Side-chain swaps in a minibinder against ribosomal protein uL29

The target was large ribosomal subunit protein uL29 from Thermoprotei.

Target sequence: MKASEIRKMPPEERERKLLELRMELAKLRMQSRVGTLTNTSRIRNVRRDIARILTVMREEAKAGKTMVAEEATGEEASEGSTGVEVKQ

Starting binder sequence: SSSEAEAVLNIHLDIFEDDEEDDRRELKSIILRYGPDDLRAIAEYFALDPDDIEGRRAWKIVKNMSDDDVREILERIADAL

All structures and binding effects here were computed, and it would take experiments to confirm them.

Round 1 swapped binder glutamate 20, a loop residue that only grazed target Lys2, to aspartate. Checked in silico, it looked like a wash. Asp20 formed a salt bridge with Lys2, but an exposed charge pair may earn little in competition with water. The starting design remained the parent sequence, the best so far and the basis for the next swap.

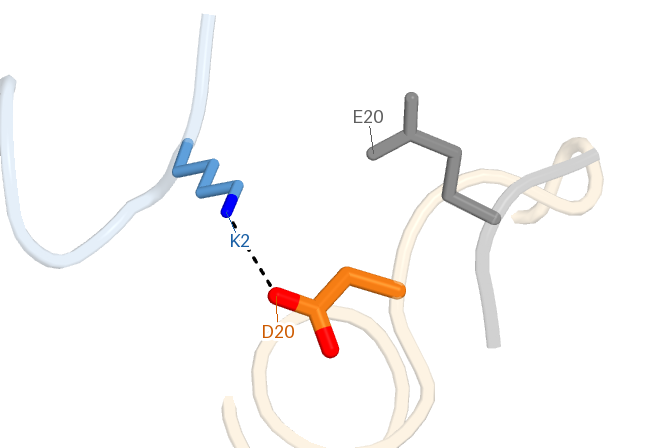
Binder glutamate 20 to aspartate beside target Lys2, with the old side chain gray, the new one orange and the target residue blue. Each close-up shows one of several predicted models, with close polar atoms joined by dashes; the text goes by what most predictions agree on, which may be fewer bonds.

Round 2 changed binder leucine 27 to isoleucine and tyrosine 34 to leucine. Both had rested against target Thr55, and the tyrosine also hydrogen-bonded to it. What the pair did to predicted binding was strengthen it. Ile27, in helix 2, now met target Arg52, while Leu34, in the following loop, lay against target Arg58 and Glu59. The aliphatic groups may have suited the carbon stems of those charged residues, though neither swap could be credited alone. Both entered the parent sequence.

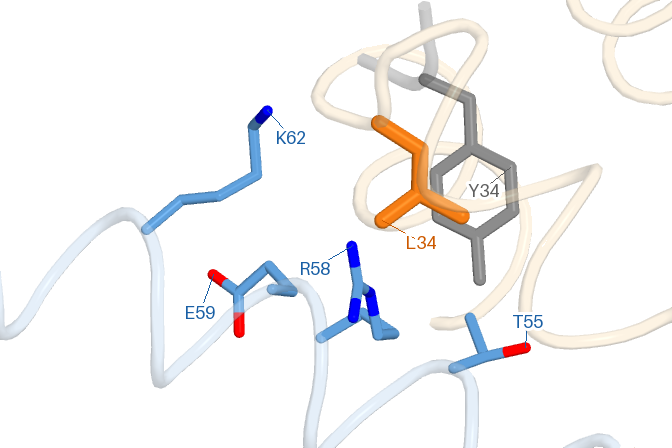
Binder tyrosine 34 to leucine, with target Thr55, Arg58, Glu59 and Lys62.

Round 3 swapped binder aspartate 23 to arginine. From helix 2, the aspartate had touched target Lys2, hydrogen-bonded to the Ala3 backbone and paired with Arg52. According to the model, this likely diminished binding severely. The variant could not be placed reliably, so its contacts were unknown, but repulsion from Lys2 and Arg52 was a plausible cause. The parent sequence kept Asp23.

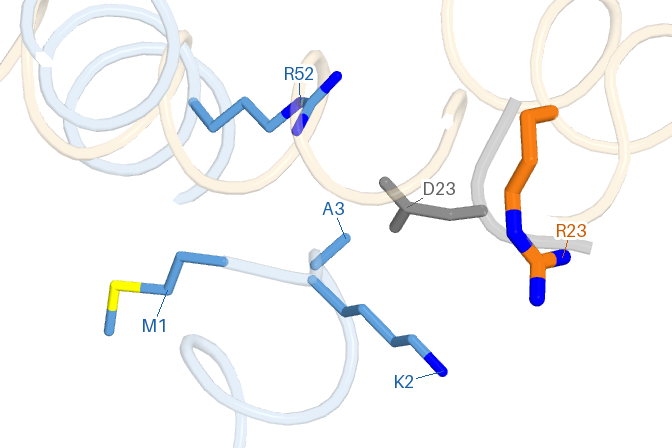
Binder aspartate 23 to arginine, overlaid on the earlier design's pose, with target Met1, Lys2, Ala3 and Arg52.

Round 4 took binder tyrosine 45, which lay in helix 3 against target Arg22, Ile50 and Leu54, to tryptophan. In silico, the two looked about equal. Trp45 kept those neighbors, reached target Leu18 and added a backbone hydrogen bond with Arg22. This largely hydrophobic patch apparently had room for a bigger ring without rewarding it, and Tyr45 stayed.

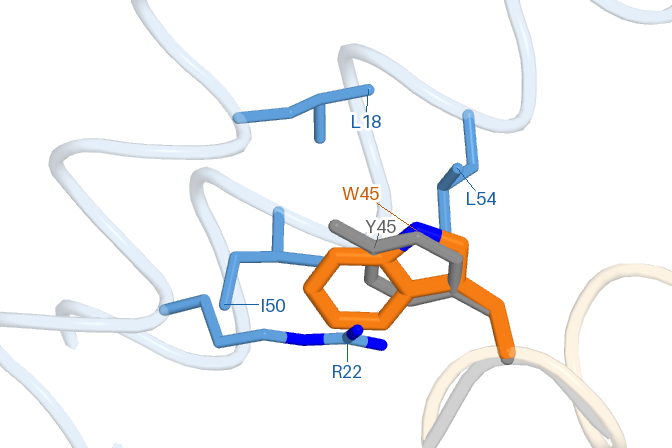
Binder tyrosine 45 to tryptophan, with target Leu18, Arg22, Ile50 and Leu54.

Round 5 changed binder tryptophan 59, a helix 4 residue with no consistent target contact, to tyrosine. The effect on modelled binding was to leave it much as it was. The tyrosine made no lasting contact either, which probably explained the indifference, and it was not kept.

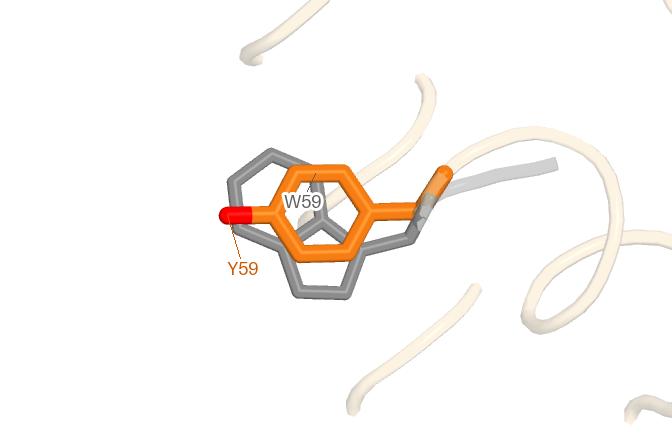
Binder tryptophan 59 to tyrosine, with no target residue near enough to draw.

Round 6 swapped binder phenylalanine 16, which sat in helix 1 against target Ala51, to leucine. From what the model said, this likely enhanced binding. Leu16 still touched Ala51, and binder Ile42 lost a contact with target Thr55, so the contacts did not explain the gain. Perhaps the smaller hydrophobe fitted more easily between the helices. Leu16 joined the parent sequence.

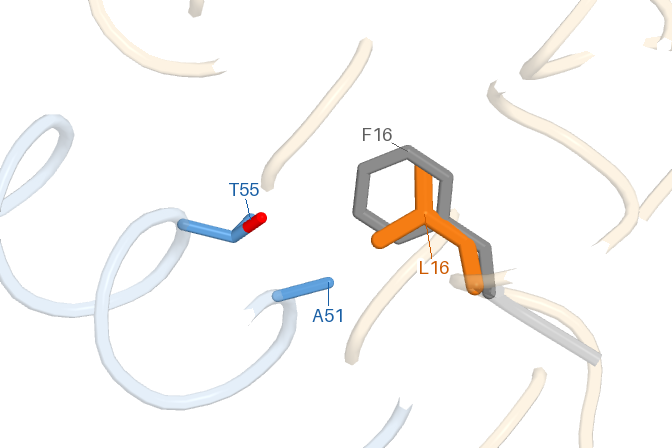
Binder phenylalanine 16 to leucine, with target Ala51 and Thr55.

Round 7 changed binder isoleucine 11, in helix 1 and without a stable target contact, to phenylalanine. Run through the calculation, it looked like an upgrade. The ring only brushed target Arg47, but other contacts shifted. Binder Asp14 gained a backbone hydrogen bond with target Arg48 and binder Asp51 met target Arg29, while the losses included binder Glu54's salt bridge to Arg47. The benefit may have been indirect, through the packing of the binder's own helices. Phe11 was carried forward.

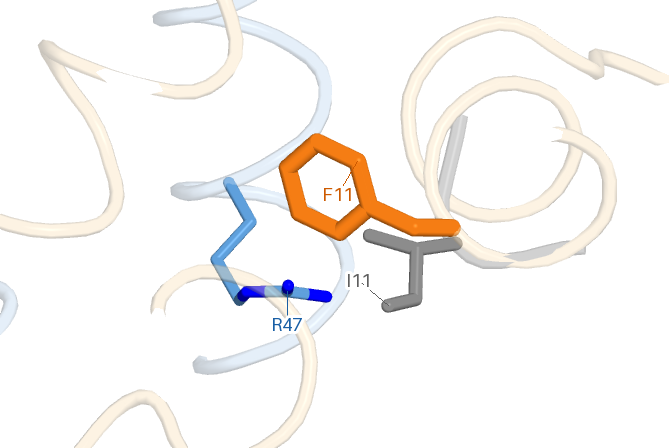
Binder isoleucine 11 to phenylalanine, with target Arg47.

Round 8 repeated binder glutamate 20 to aspartate, this time with the glutamate resting against target Lys2. What that did to predicted binding was next to nothing. Asp20 held the contact and added a salt bridge, again suggesting that this charge pair was worth little. Glu20 remained.

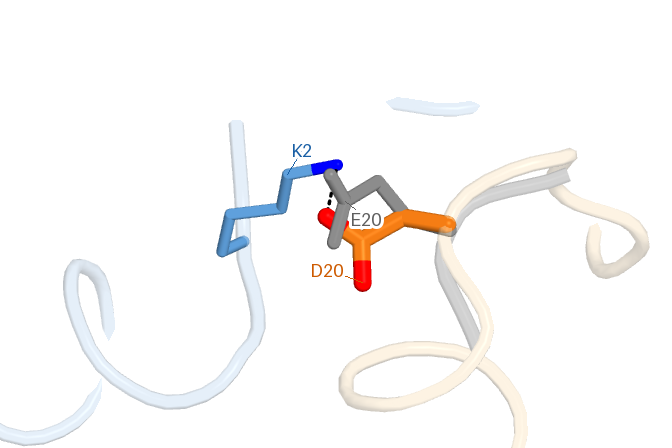
Binder glutamate 20 to aspartate, with target Lys2.

Round 9 swapped binder phenylalanine 11, with its glancing contact on target Arg47, to glutamate. By the model's account, binding likely fell a long way. Glu11 hardly reached Arg47, and binder Asp14, Ile15 and Glu17 lost interactions with target Arg47, Ala51 and Arg48, respectively. Together with the isoleucine result, this suggested that a bulky hydrophobe here supported the nearby interface in a way a charge could not. The parent sequence kept Phe11.

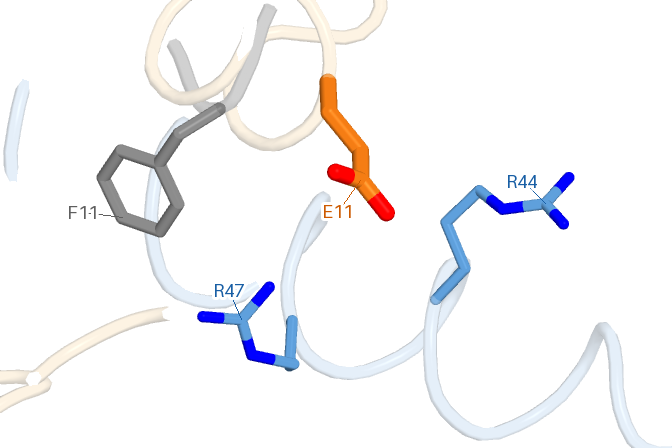
Binder phenylalanine 11 to glutamate, with the old binder overlaid on the new pose near target Arg44 and Arg47.

Round 10 took binder glutamate 17, a loop residue with a backbone hydrogen bond to target Arg48, to aspartate. The in silico check came out about even. The same bond persisted, presumably because a main-chain interaction depends little on side-chain length. The swap was set aside.

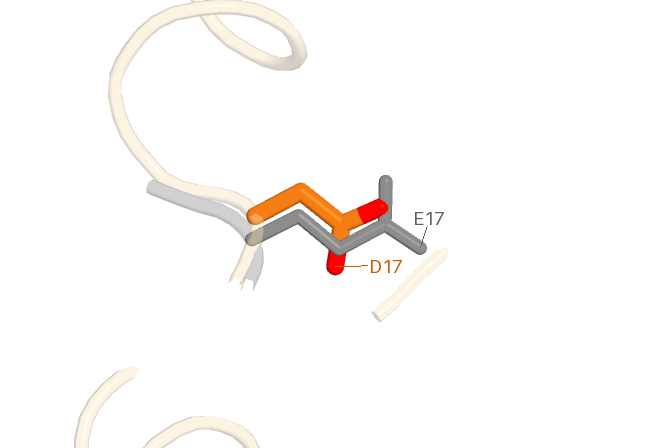
Binder glutamate 17 to aspartate, with no target residue within drawing range.

Round 11 changed binder phenylalanine 46 to leucine. From helix 3, the ring had covered target Arg47, Ile50, Ala51 and Leu54. What the swap did to computed binding was weaken it. Leu46 reached only Ile50, and binder Asp52 lost its salt bridge to target Arg29. Leucine probably lacked the breadth to cover this patch, and a new contact between binder Ile42 and target Thr55 did not compensate. Phe46 stayed.

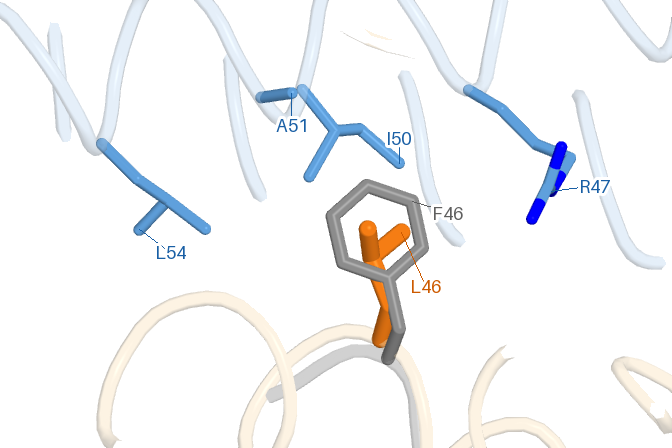
Binder phenylalanine 46 to leucine, with target Arg47, Ile50, Ala51 and Leu54.

Round 12 swapped binder aspartate 18, a loop residue salt-bridged to target Arg52, to threonine. The model indicated that this likely improved binding. Thr18 only skimmed Arg52, but binder Glu17 settled against target Arg48 and moved its backbone hydrogen bond to Arg52, while binder Asp22 paired with target Lys2. A better-seated loop may have outweighed the lost salt bridge. Thr18 went into the parent sequence.

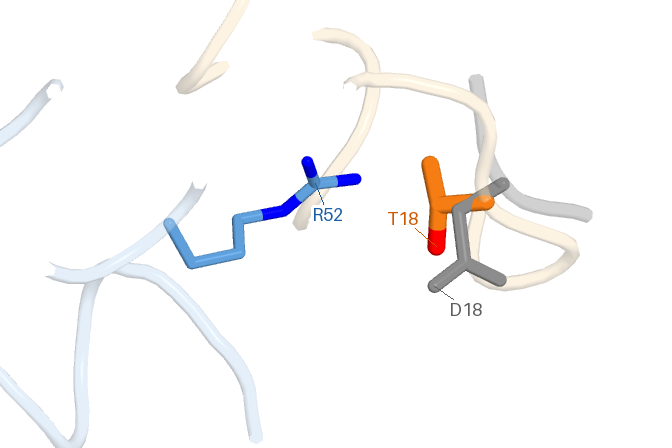
Binder aspartate 18 to threonine, with target Arg52.

Round 13 changed binder aspartate 23 to valine. The aspartate had contacted target Lys2, the Ala3 backbone and Arg52. Checked computationally, it looked like a downgrade. Val23 still touched Lys2 and Arg52 but made neither the hydrogen bond nor the salt bridge, and binder Glu26 lost its pairing with target Arg7. With a neutral residue predicted to be worse and a positive one far worse, the carboxylate itself seemed to matter. Asp23 was retained.

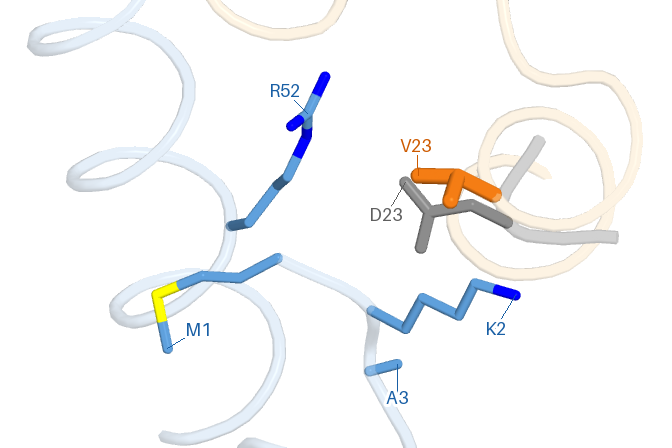
Binder aspartate 23 to valine, with target Met1, Lys2, Ala3 and Arg52.

Round 14 combined binder isoleucine 30 to threonine with tyrosine 45 to leucine. Ile30 had lain against target Thr55 and Glu59, and Tyr45 against target Arg22, Ile50 and Leu54. Going by the model, the pair likely reduced binding. Thr30 kept its neighbors and added a hydrogen bond to target Arg7, whereas Leu45 held only Leu54. Lost aromatic coverage was a plausible cause, but the more polar threonine could also have contributed. Neither swap was kept.

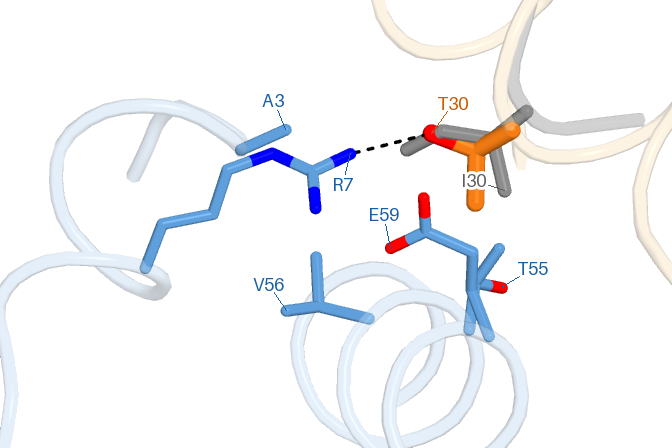
Binder isoleucine 30 to threonine, with target Ala3, Arg7, Thr55, Val56 and Glu59.

Round 15 swapped binder isoleucine 15, which rested on target Ala51 from helix 1, to aspartate. Its effect on predicted binding was to lower it. Asp15 stayed near Ala51 and formed salt bridges with target Arg44 and Arg47, but binder Asp14 lost its own bridge to Arg47, and binder Asp23 and Ile27 lost packing against target Arg52. The new acid may have competed with its neighbor while paying to shed water beside a nonpolar surface. Ile15 remained.

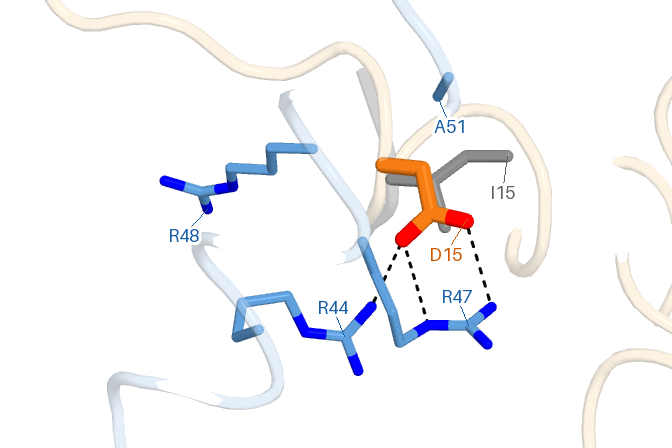
Binder isoleucine 15 to aspartate, with target Arg44, Arg47, Arg48 and Ala51.

Round 16 took binder alanine 5, early in helix 1 with no persistent target contact, to methionine. In silico, it looked like a draw. Met5 found no partner either, probably because it sat too far from the interface, and the parent sequence was unchanged.

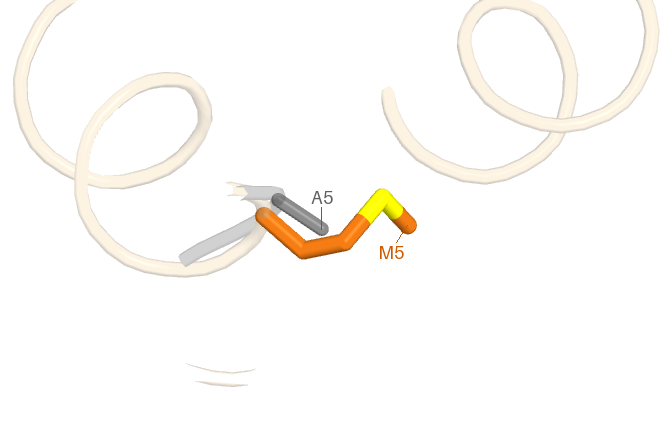
Binder alanine 5 to methionine, with no target residue close enough to show.

Round 17 changed binder glutamate 26 to aspartate and aspartate 49 to glutamate. Glu26 had touched target Ala3 and paired with Arg7, while Asp49 had paired with target Arg29. What the two did to modelled binding was leave it about level. Asp26 kept the Arg7 bridge without the Ala3 contact, and Glu49 switched to target Arg22. This arginine-rich surface seemed to accept either acid length, although opposing effects could have cancelled. Neither was adopted.

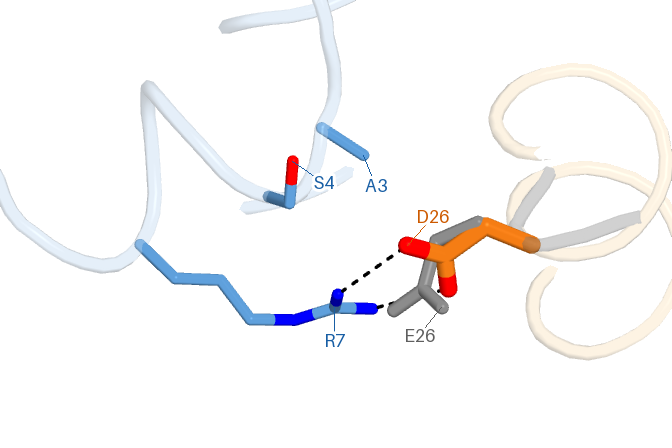
Binder glutamate 26 to aspartate, with target Ala3, Ser4 and Arg7.

Round 18 swapped binder aspartate 51 to tyrosine. This loop residue had met target Arg29 through packing and a backbone hydrogen bond, and had formed a salt bridge with target Arg33. From the model's estimate, the swap likely had little effect on binding. Tyr51 lay against both arginines, so ring contact may have replaced the polar interactions at similar value. Asp51 stayed.

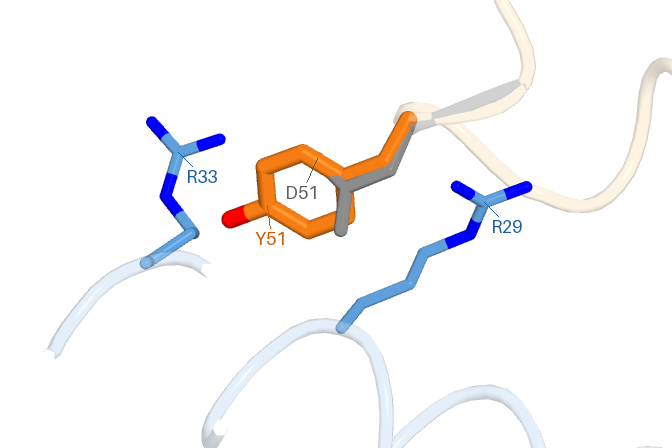
Binder aspartate 51 to tyrosine, with the old binder overlaid on the new pose near target Arg29 and Arg33.

Round 19 changed binder arginine 33 to histidine. At the end of helix 2, the arginine had paired with target Glu59 while sitting near the positive target Arg7. The computed result looked like a wash. His33 only grazed target Lys62, so losing an attraction and a repulsion together may have balanced out. The swap was not carried forward.

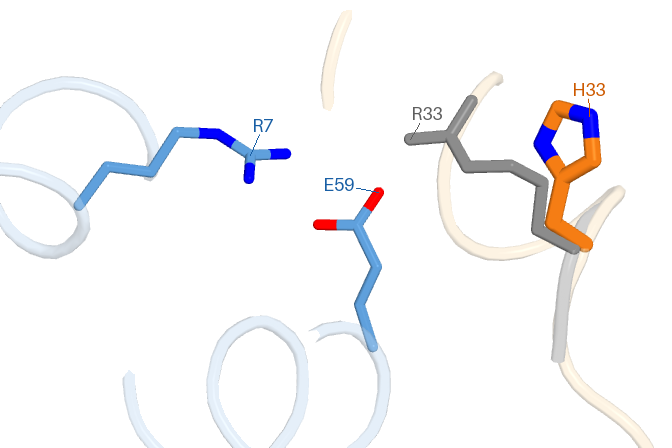
Binder arginine 33 to histidine, with target Arg7 and Glu59.

The best design overall was the parent sequence from round 12, carrying Phe11, Leu16, Thr18, Ile27 and Leu34. It was predicted to bind far better than the starting design, with a confidently modelled interface.

Final binder sequence: SSSEAEAVLNFHLDILETDEEDDRREIKSIILRLGPDDLRAIAEYFALDPDDIEGRRAWKIVKNMSDDDVREILERIADAL

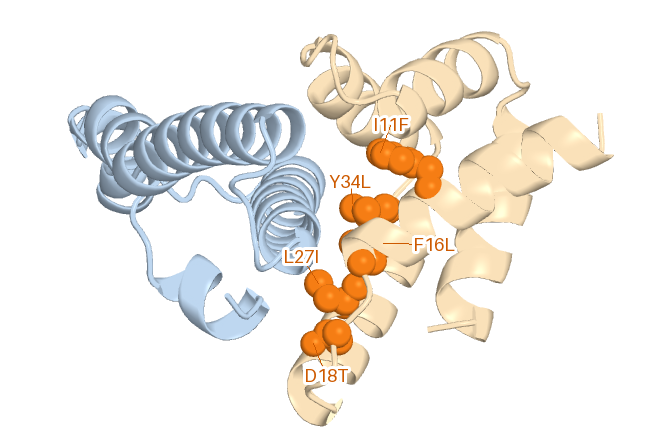
The whole final complex, with the target pale blue, the binder pale orange and side chains that differ from the start as orange spheres.

Overall, the predictions favored a hydrophobic center ringed by acids. Over target Ile50, Ala51 and Leu54, that meant phenylalanine at binder position 46, probably an aromatic at 45, isoleucine at 15 and leucine at 16. Binder Ile27 and Leu34 were favored as a pair, and Phe11 and Thr18 seemed to help indirectly. The clearest polar preference was binder Asp23, set among target Lys2, Ala3 and Arg52. Binder acids at 14, 22, 26, 38, 49, 51 and 52 also met the target's arginines and lysines, though 26, 49 and 51 tolerated the changes tried and the rest were not varied.

The predictions argued against a positive or nonpolar residue at binder position 23, a smaller side chain at 46, and acids in place of the hydrophobes at 11 and 15. Even on this very basic target, extra salt bridges alone did not improve predicted binding.